User: A lone phenylalanine sits among the residues of a largely helical site on a RinA family phage transcriptional regulator from Anaerococcus.

The target sequence is MNYRKIRESRKRRENIEIVKVRLSNYGKNLKLIDDIRAEIVEKRDRLDALRCGWSDSDPTFSGGTSQEEKIILILDEIKFLEDEIRKILLDCEEISNAIAKLNDNMLQSIVFRLWVYDKYSDKHDTIRGIARKYDLSKNMIWRKSDTALLSIYKSLYND

The starting design, a 63-residue minibinder, is MSLEDLAKMILNADEDDRPELLREFFDMLAELEEDDSSSAEEIENGYKMFFDALKEVYEKKKQ

Folding the sequences together gives this model.
């Protein structure tokens, strides 16, 4: 038994799994931005309603301080959500660049279909569809997937 | 809106708007891939337009 080959094979599989997790999170993060922006819009609408009711010409609101505190809390929540979006943007840019560096549009399609989209419950059926579209064997699609994932790993952790 | 239009929009988009354009582009590519009438060449060209534009955006930011 060749222990060097076994250790290298395990490292390769570990690197592949790391990238799969990053790609899955990338797909989720793109959708999460939409949810966060929808929440910001809702909070801005609430803020506008409070400011309209809190005009200087109508000082009858609950001691001013209570409404002022509500406005400050909403502004802080919006700022927090905007900061969360910026963190997600930086992570997504890193992953997008790594996928772009594959410089192979078939590999990009394979990576996206298998690992970024979370809509497919059966990887076997997805692989069959890809293999049919590109007129390649299923085994070839799996090998191209591994090649792409290892190349992405290099882009993320060695450059 | 076409894939080419989205690629042009990505080149000019602010950083904050780019994720929405990415998601729209990916959704259009997914629809194209699931369309039985589309060819592998059409799909590959869609990815080319998209990632060529994205590489240009990223290279500008590094300068």
């Amino acid at each position: 038994m060749n222990y060097r080959k076994i250790r290298e094979s395990r490292k390769r599989r570990e690197n592949i799994e790391i990238v799969k997790v990053r790609l899955s999170n990338y797909g989720k993060n793109l959708k999460l931005i939409d949810d966060i922006r929808a929440e910001i819009v809702e909070k801005r609408d609430r803020l506008d309603a409070l400011r309209c009711g809190w005009s200087d010409s109508d000082p009858t609101f609950s001691g001013g301080t209570s409404q002022e505190e509500k406005i400050i809390l909403i502004l802080d929540e919006i700022k927090f959500l905007e900061d969360e979006i910026r963190k997600i943007l930086l992570d997504c840019e890193e992953i997008s660049n790594a996928i772009a560096k594959l410089n192979d549009n078939m590999l990009q399609s394979i990576v996206f279909r298998l690992w970024v989209y979370d809509k497919y419950s059966d990887k076997h059926d997805t692989i069959r569809g890809i293999a049919r579209k590109y007129d390649l064997s299923k085994n070839m699609i799996w090998r191209k997937s591994d090649t792409a994932l290892l190349s992405i790993y290099k882009s993320l952790y060695n450059d | 809106m076409s894939l080419e239009d989205l690629a042009k929009m990505i080149l000019n988009a602010d950083e904050d708007d780019r994720p929405e354009l990415l998601r729209e582009f990916f959704d259009m590519l997914a629809e194209l891939e699931e369309d039985d009438s589309s060819s592998a060449e059409e799909i590959e060209n869609g990815y080319k337009m998209f990632f060529d534009a994205l590489k240009e955006v990223y290279e500008k930011k590094k300068q």

How should I read the results?

Reply: All structures and binding outcomes here are computed, with none measured. Each candidate alters the current lead, initially the starting design.

User: Binder L22 in helix 2 grazes target L30, and K48 in helix 3 grazes target N105. Can L22F+K48E be regarded as beneficial?

Reply: No, it is predicted to be highly detrimental, with no reliable complex. Such light contacts don't explain the loss, though added bulk or reversed charge could disturb the binder itself.

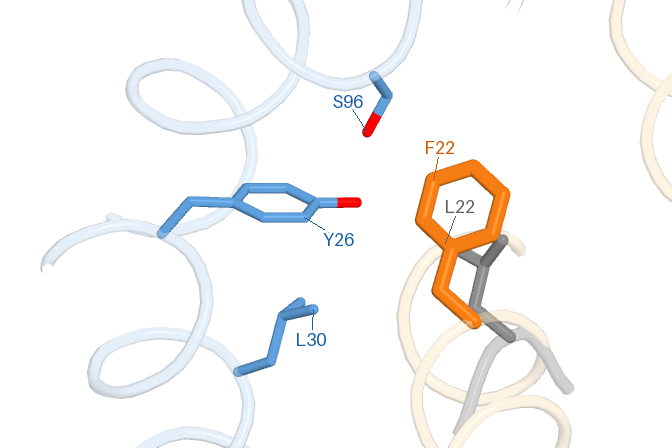
L22F near target Y26, L30 and S96, with the old side chain gray, the new one orange and target residues blue. These views use one predicted model apiece and draw its polar contacts as dashes; some don't hold up in repeat predictions, and the text doesn't count them.

User: In helix 2, binder P19 rests on target I33 and L89, while E34 hydrogen-bonds to target Y120. What does P19D+E34F do to binding?

Reply: It greatly strengthens predicted binding and becomes the current lead. D19 keeps the L89 contact, and F34 lies against target R113 and Y117, both good partners for a ring. Binder E15 also no longer sits near the like-charged target E93. The ring is a plausible contributor, but neither substitution is isolated.

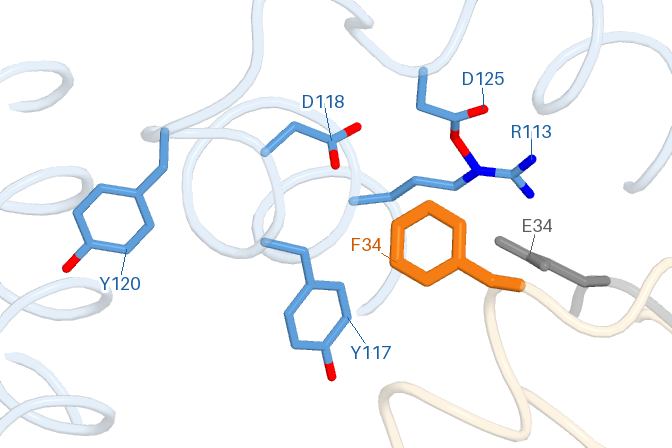
E34F with target R113, Y117 and Y120.

User: Besides that F34, the binder has Y47 in helix 3, touching target Q108, S109 and F112 and hydrogen-bonding to Y117. Would F34W+Y47V hurt its grip?

Reply: Yes, predicted binding weakens sharply, and the pose becomes uncertain. Valine probably cannot fill the tyrosine's space and has no hydroxyl, while tryptophan may be too large.

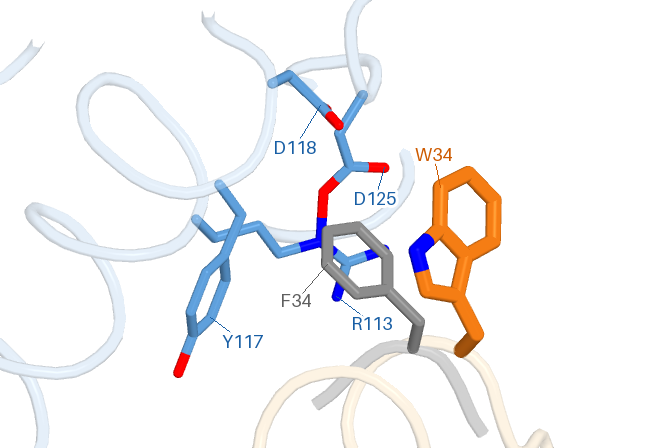
F34W overlaid on the earlier pose, near target R113 and Y117.

User: Binder L29 in helix 2 brushes target Y117, and A40 in helix 3 sits against target K133 and Y134. Is L29A+A40V tighter or looser than the current lead?

Reply: Much looser, by prediction, with no dependable pose. Valine may crowd a snug spot, or trimming the leucine may undermine the binder's core.

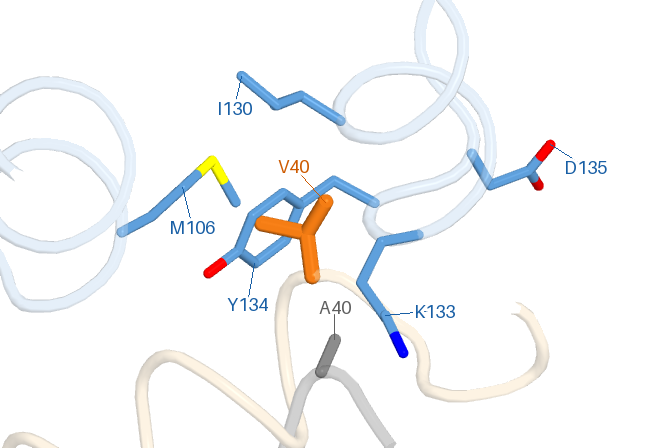
A40V overlaid on the earlier pose, near target K133 and Y134.

User: The backbone of binder loop residue D36 hydrogen-bonds to target K133, and E44 in helix 3 touches target N105, M106 and Y134. Is D36E+E44R beneficial?

Reply: No, it is predicted to be inconsequential, so the current lead stays. Both new residues keep those contacts. A backbone bond needs no particular side chain, and position 44 seems to contribute through its long stem, whichever charge it carries.

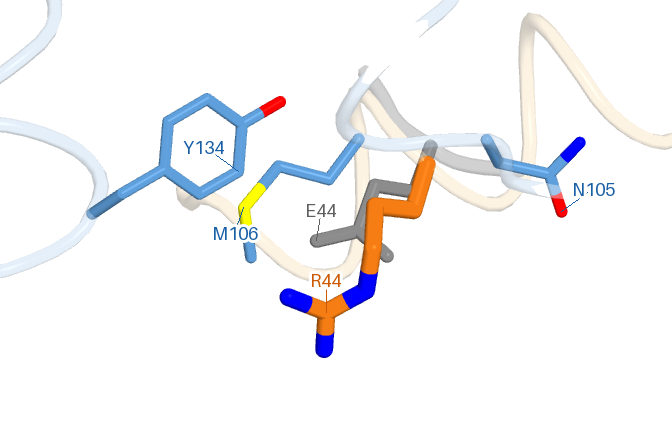
E44R with target N105, M106 and Y134.

User: In helix 3, binder I43 leans on target K133, and K61 forms a salt bridge with target E93. What does I43V+K61W do?

Reply: It greatly weakens predicted binding, leaving no trustworthy pose. Tryptophan cannot supply the charge pair and valine has less reach, so either could be responsible.

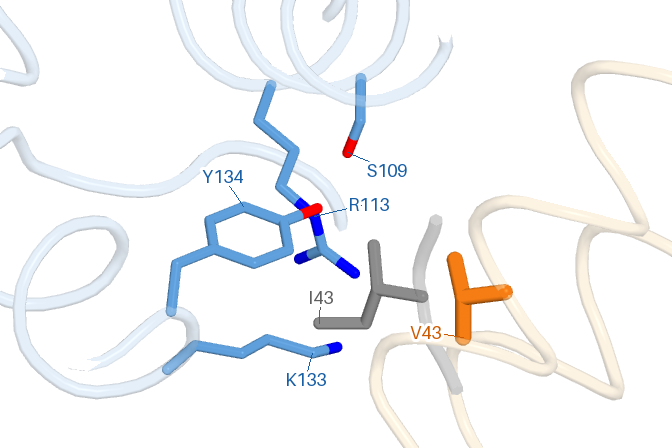
I43V near target R113, K133 and Y134.

User: Also in helix 3, binder L54 touches target S96, and Y58 lies on target E93 and N97. Would L54F+Y58Q hurt the grip?

Reply: No, it is expected to improve it, and this becomes the current lead. F54 spreads across target S96, N97 and A100, while Q58 touches and hydrogen-bonds to E93. The pair may work by placing a broad ring against the helix surface and a polar donor beside the acid.

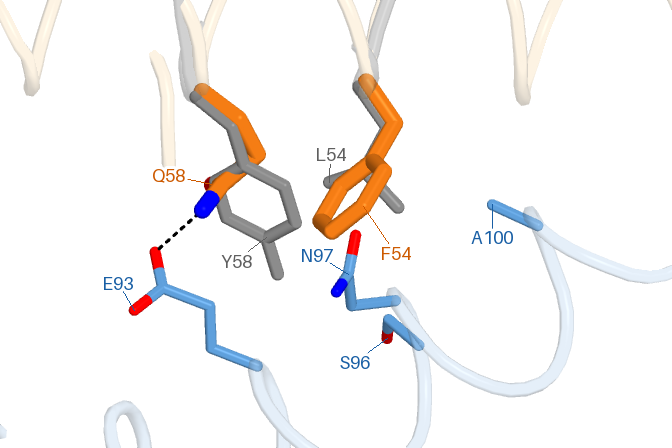
L54F+Y58Q with target E93, S96, N97 and A100.

User: Binder A40 still meets target K133 and Y134, and K61 still pairs with target E93. Is A40P+K61I tighter or looser?

Reply: Far looser in the prediction, which settles on no clear pose. Isoleucine forfeits the salt bridge, and proline may distort the start of helix 3 or crowd the target.

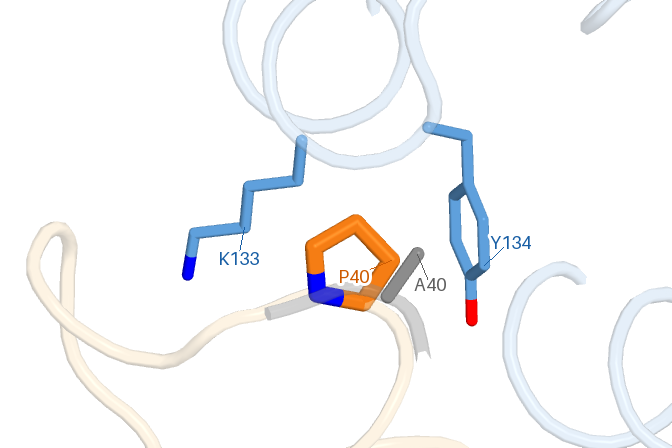
A40P near target K133 and Y134.

User: Binder F26 in helix 2 nestles against target L30, F112, V116 and Y117. Is F26Q+A40P, which also replaces the alanine by target K133 and Y134, beneficial?

Reply: No, it is computed to be severely detrimental, without a credible complex. A polar amide probably suits this hydrophobic patch poorly, though the proline clouds attribution.

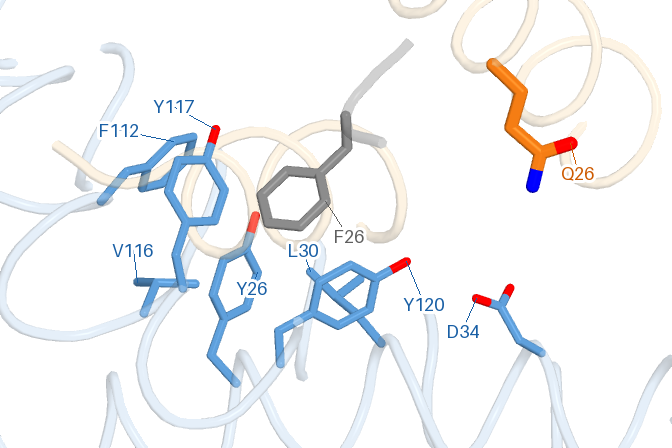
F26Q overlaid on the earlier pose, near target L30, F112, V116 and Y117.

User: Binder D27 in helix 2 sits near the like-charged target D34. K55 in helix 3 touches target A100 and hydrogen-bonds to N103. What does D27L+K55V do?

Reply: Predicted binding falls steeply, and no convincing pose emerges. Any relief from repulsion may be outweighed by valine, which cannot make that hydrogen bond and favors helices less than lysine does.

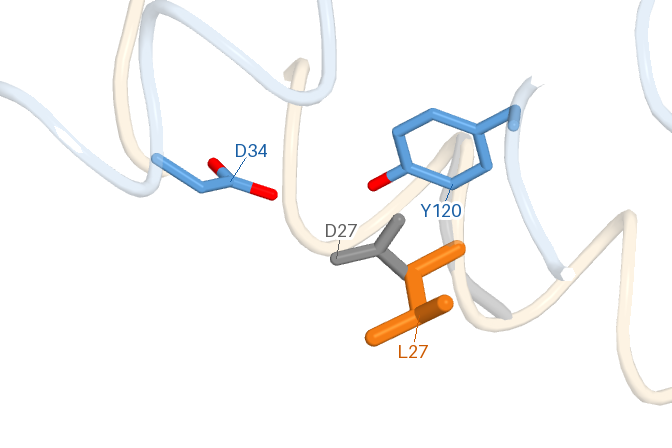
D27L overlaid on the earlier pose, near target D34 and Y120.

User: Would D27I+F34Y hurt, replacing that same aspartate and the binder ring now resting on target Y117?

Reply: No, predicted binding holds steady, and the current lead is kept. I27 only skims target D34, while Y34 touches target Y117 and Y120. Binder Y47 loses its hydrogen bond to Y117. Removing the acid brings no evident gain, which also points toward K55V as the previous candidate's problem.

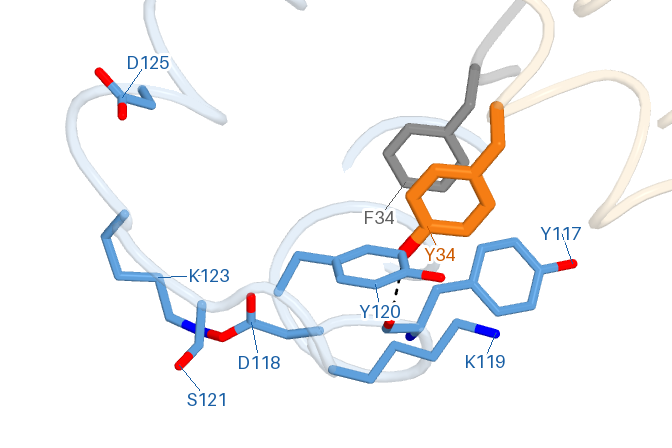
F34Y with target Y117 and Y120.

User: Binder F26 covers target L30, F112, V116 and Y117, and A30, a turn along, touches Y117. Is F26I+A30L tighter or looser?

Reply: Tighter, as modelled, making it the current lead. I26 gives up V116 but keeps the other partners. Both new residues touch target Y117 and make backbone hydrogen bonds with it. Shifting hydrophobic bulk along helix 2 may seat that tyrosine better.

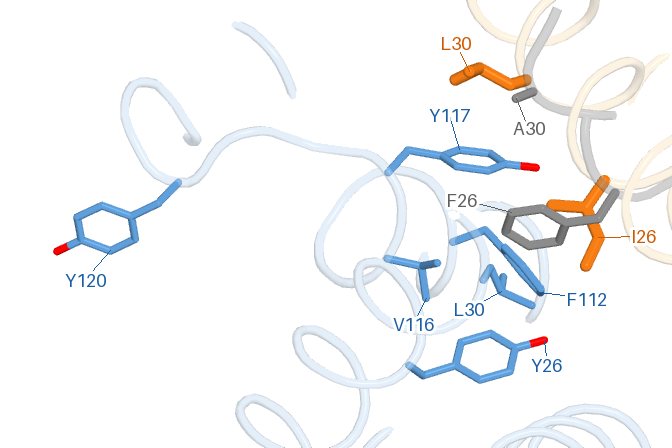
F26I+A30L with target L30, F112, V116 and Y117.

User: Is I26Q+A40P beneficial, replacing the binder's isoleucine on target L30, F112 and Y117 and its alanine on target K133 and Y134?

Reply: No, the prediction is strongly detrimental, with no reliable placement. Lost hydrophobic packing and an awkward proline remain the likely explanations, and this pair cannot separate them.

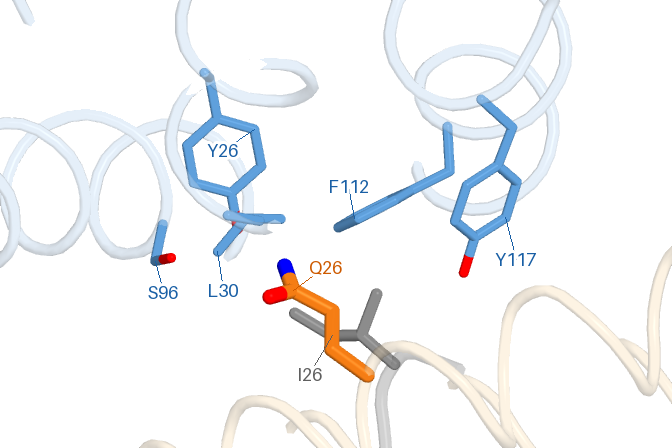
I26Q overlaid on the earlier pose, near target L30, F112 and Y117.

User: In helix 2, binder R23 touches target L30 and I33 and forms a salt bridge with D34, though it lies near the positive R37. Binder E33 hydrogen-bonds to target S109 and touches R113. What does R23I+E33I do?

Reply: It markedly weakens predicted binding, and the pose is left in doubt. Isoleucine can replace neither polar interaction, which probably matters.

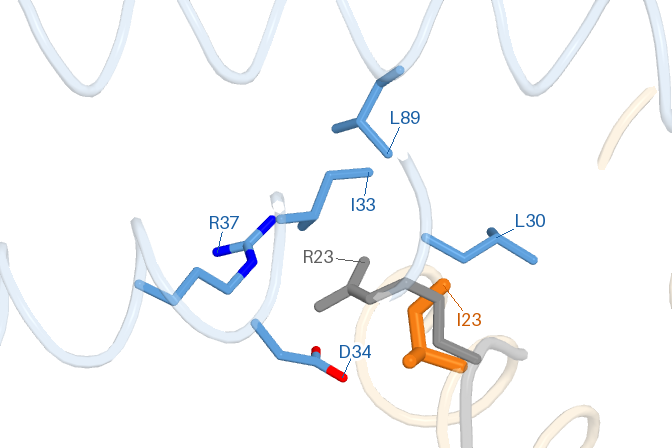
R23I overlaid on the earlier pose, near target I33, D34 and R37.

User: Would I26Q+K61I hurt, changing the binder's contact with target L30, F112 and Y117 along with its salt bridge to target E93?

Reply: Yes, predicted binding is much weaker, although a pose is obtained. Q26 hydrogen-bonds to target Y26 but loses the hydrophobic contacts, and I61 finds no lasting partner. Binder L30 and Q58 also lose their hydrogen bonds to target Y117 and E93. The new polar bond apparently cannot repay these losses.

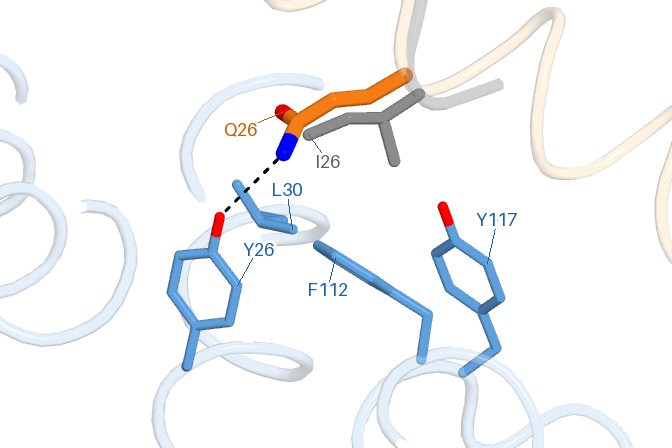
I26Q with target Y26, L30, F112 and Y117.

User: Binder R23 pairs with target D34, and the backbone of loop residue D35 bonds to target K133. Is R23I+D35S tighter or looser?

Reply: Looser, according to the prediction. S35 keeps the backbone bond, and I23 touches target I33, R37 and L89. Binder E24 and D27 gain salt bridges to R37, but the D34 pairing disappears, as does binder L30's bond to target Y117. Losing the arginine is the likelier cause, though it is not isolated.

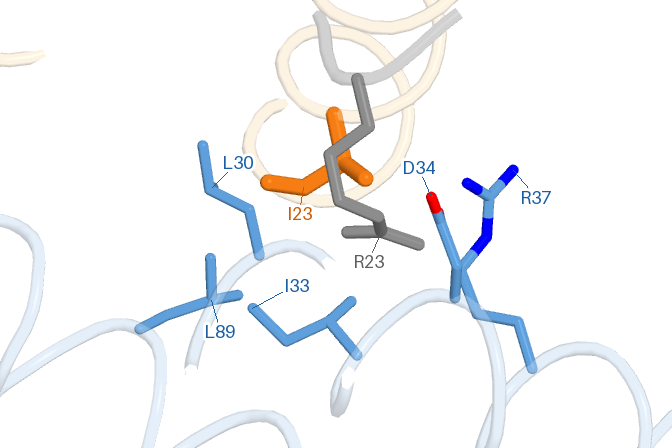
R23I with target I33, D34, R37 and L89.

User: Is R23I+L30G beneficial, replacing that arginine and the binder leucine that touches and bonds to target Y117?

Reply: No, it is predicted to be very detrimental, with no dependable complex. Beyond the missing salt bridge, glycine removes the packing side chain and probably loosens helix 2.

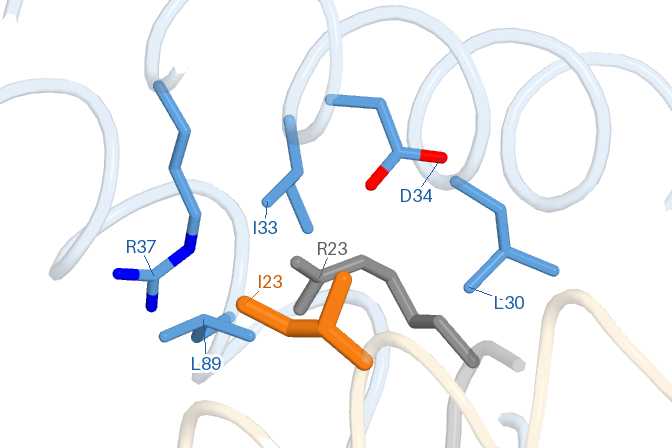
R23I overlaid on the earlier pose, near target I33, D34 and R37.

User: Which design comes out best overall?

Reply: The one carrying P19D+E34F, L54F+Y58Q and F26I+A30L. Its predicted binding is far better than the starting design's, and its interface is modelled with confidence.

Its sequence is MSLEDLAKMILNADEDDRDELLREFIDMLLELEFDDSSSAEEIENGYKMFFDAFKEVQEKKKQ

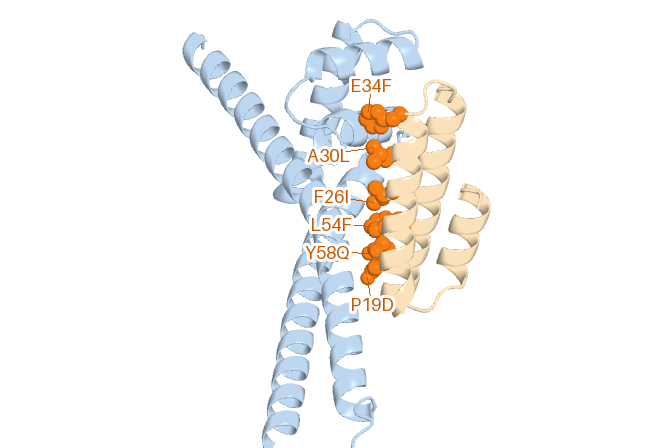
The final complex, with the target pale blue, the binder pale orange and side chains that differ from the start as orange spheres.

User: What does this target want from a binder?

Reply: The predictions favor hydrophobic side chains at binder positions 26 and 30, against the patch formed by target L30, F112 and Y117, and phenylalanine or tyrosine at 34 beside Y117. On helix 3, they favor aromatic Y47, F51 and F54 along the target surface from S96 to F112, with small A40 and hydrophobic I43 by target K133.

Around these, the favored binder keeps polar partners: R23 for target D34, E33 for target S109, K55 for target N103, and Q58 and K61 for target E93. Its loop holds target K133 through backbone bonds, and positions 27, 36 and 44 appear tolerant.

The predictions argue against glutamine at 26, glycine at 30, valine or proline at 40, shrinking Y47, and trading those polar partners for hydrophobic residues. Since every substitution comes paired, each of these preferences is an inference.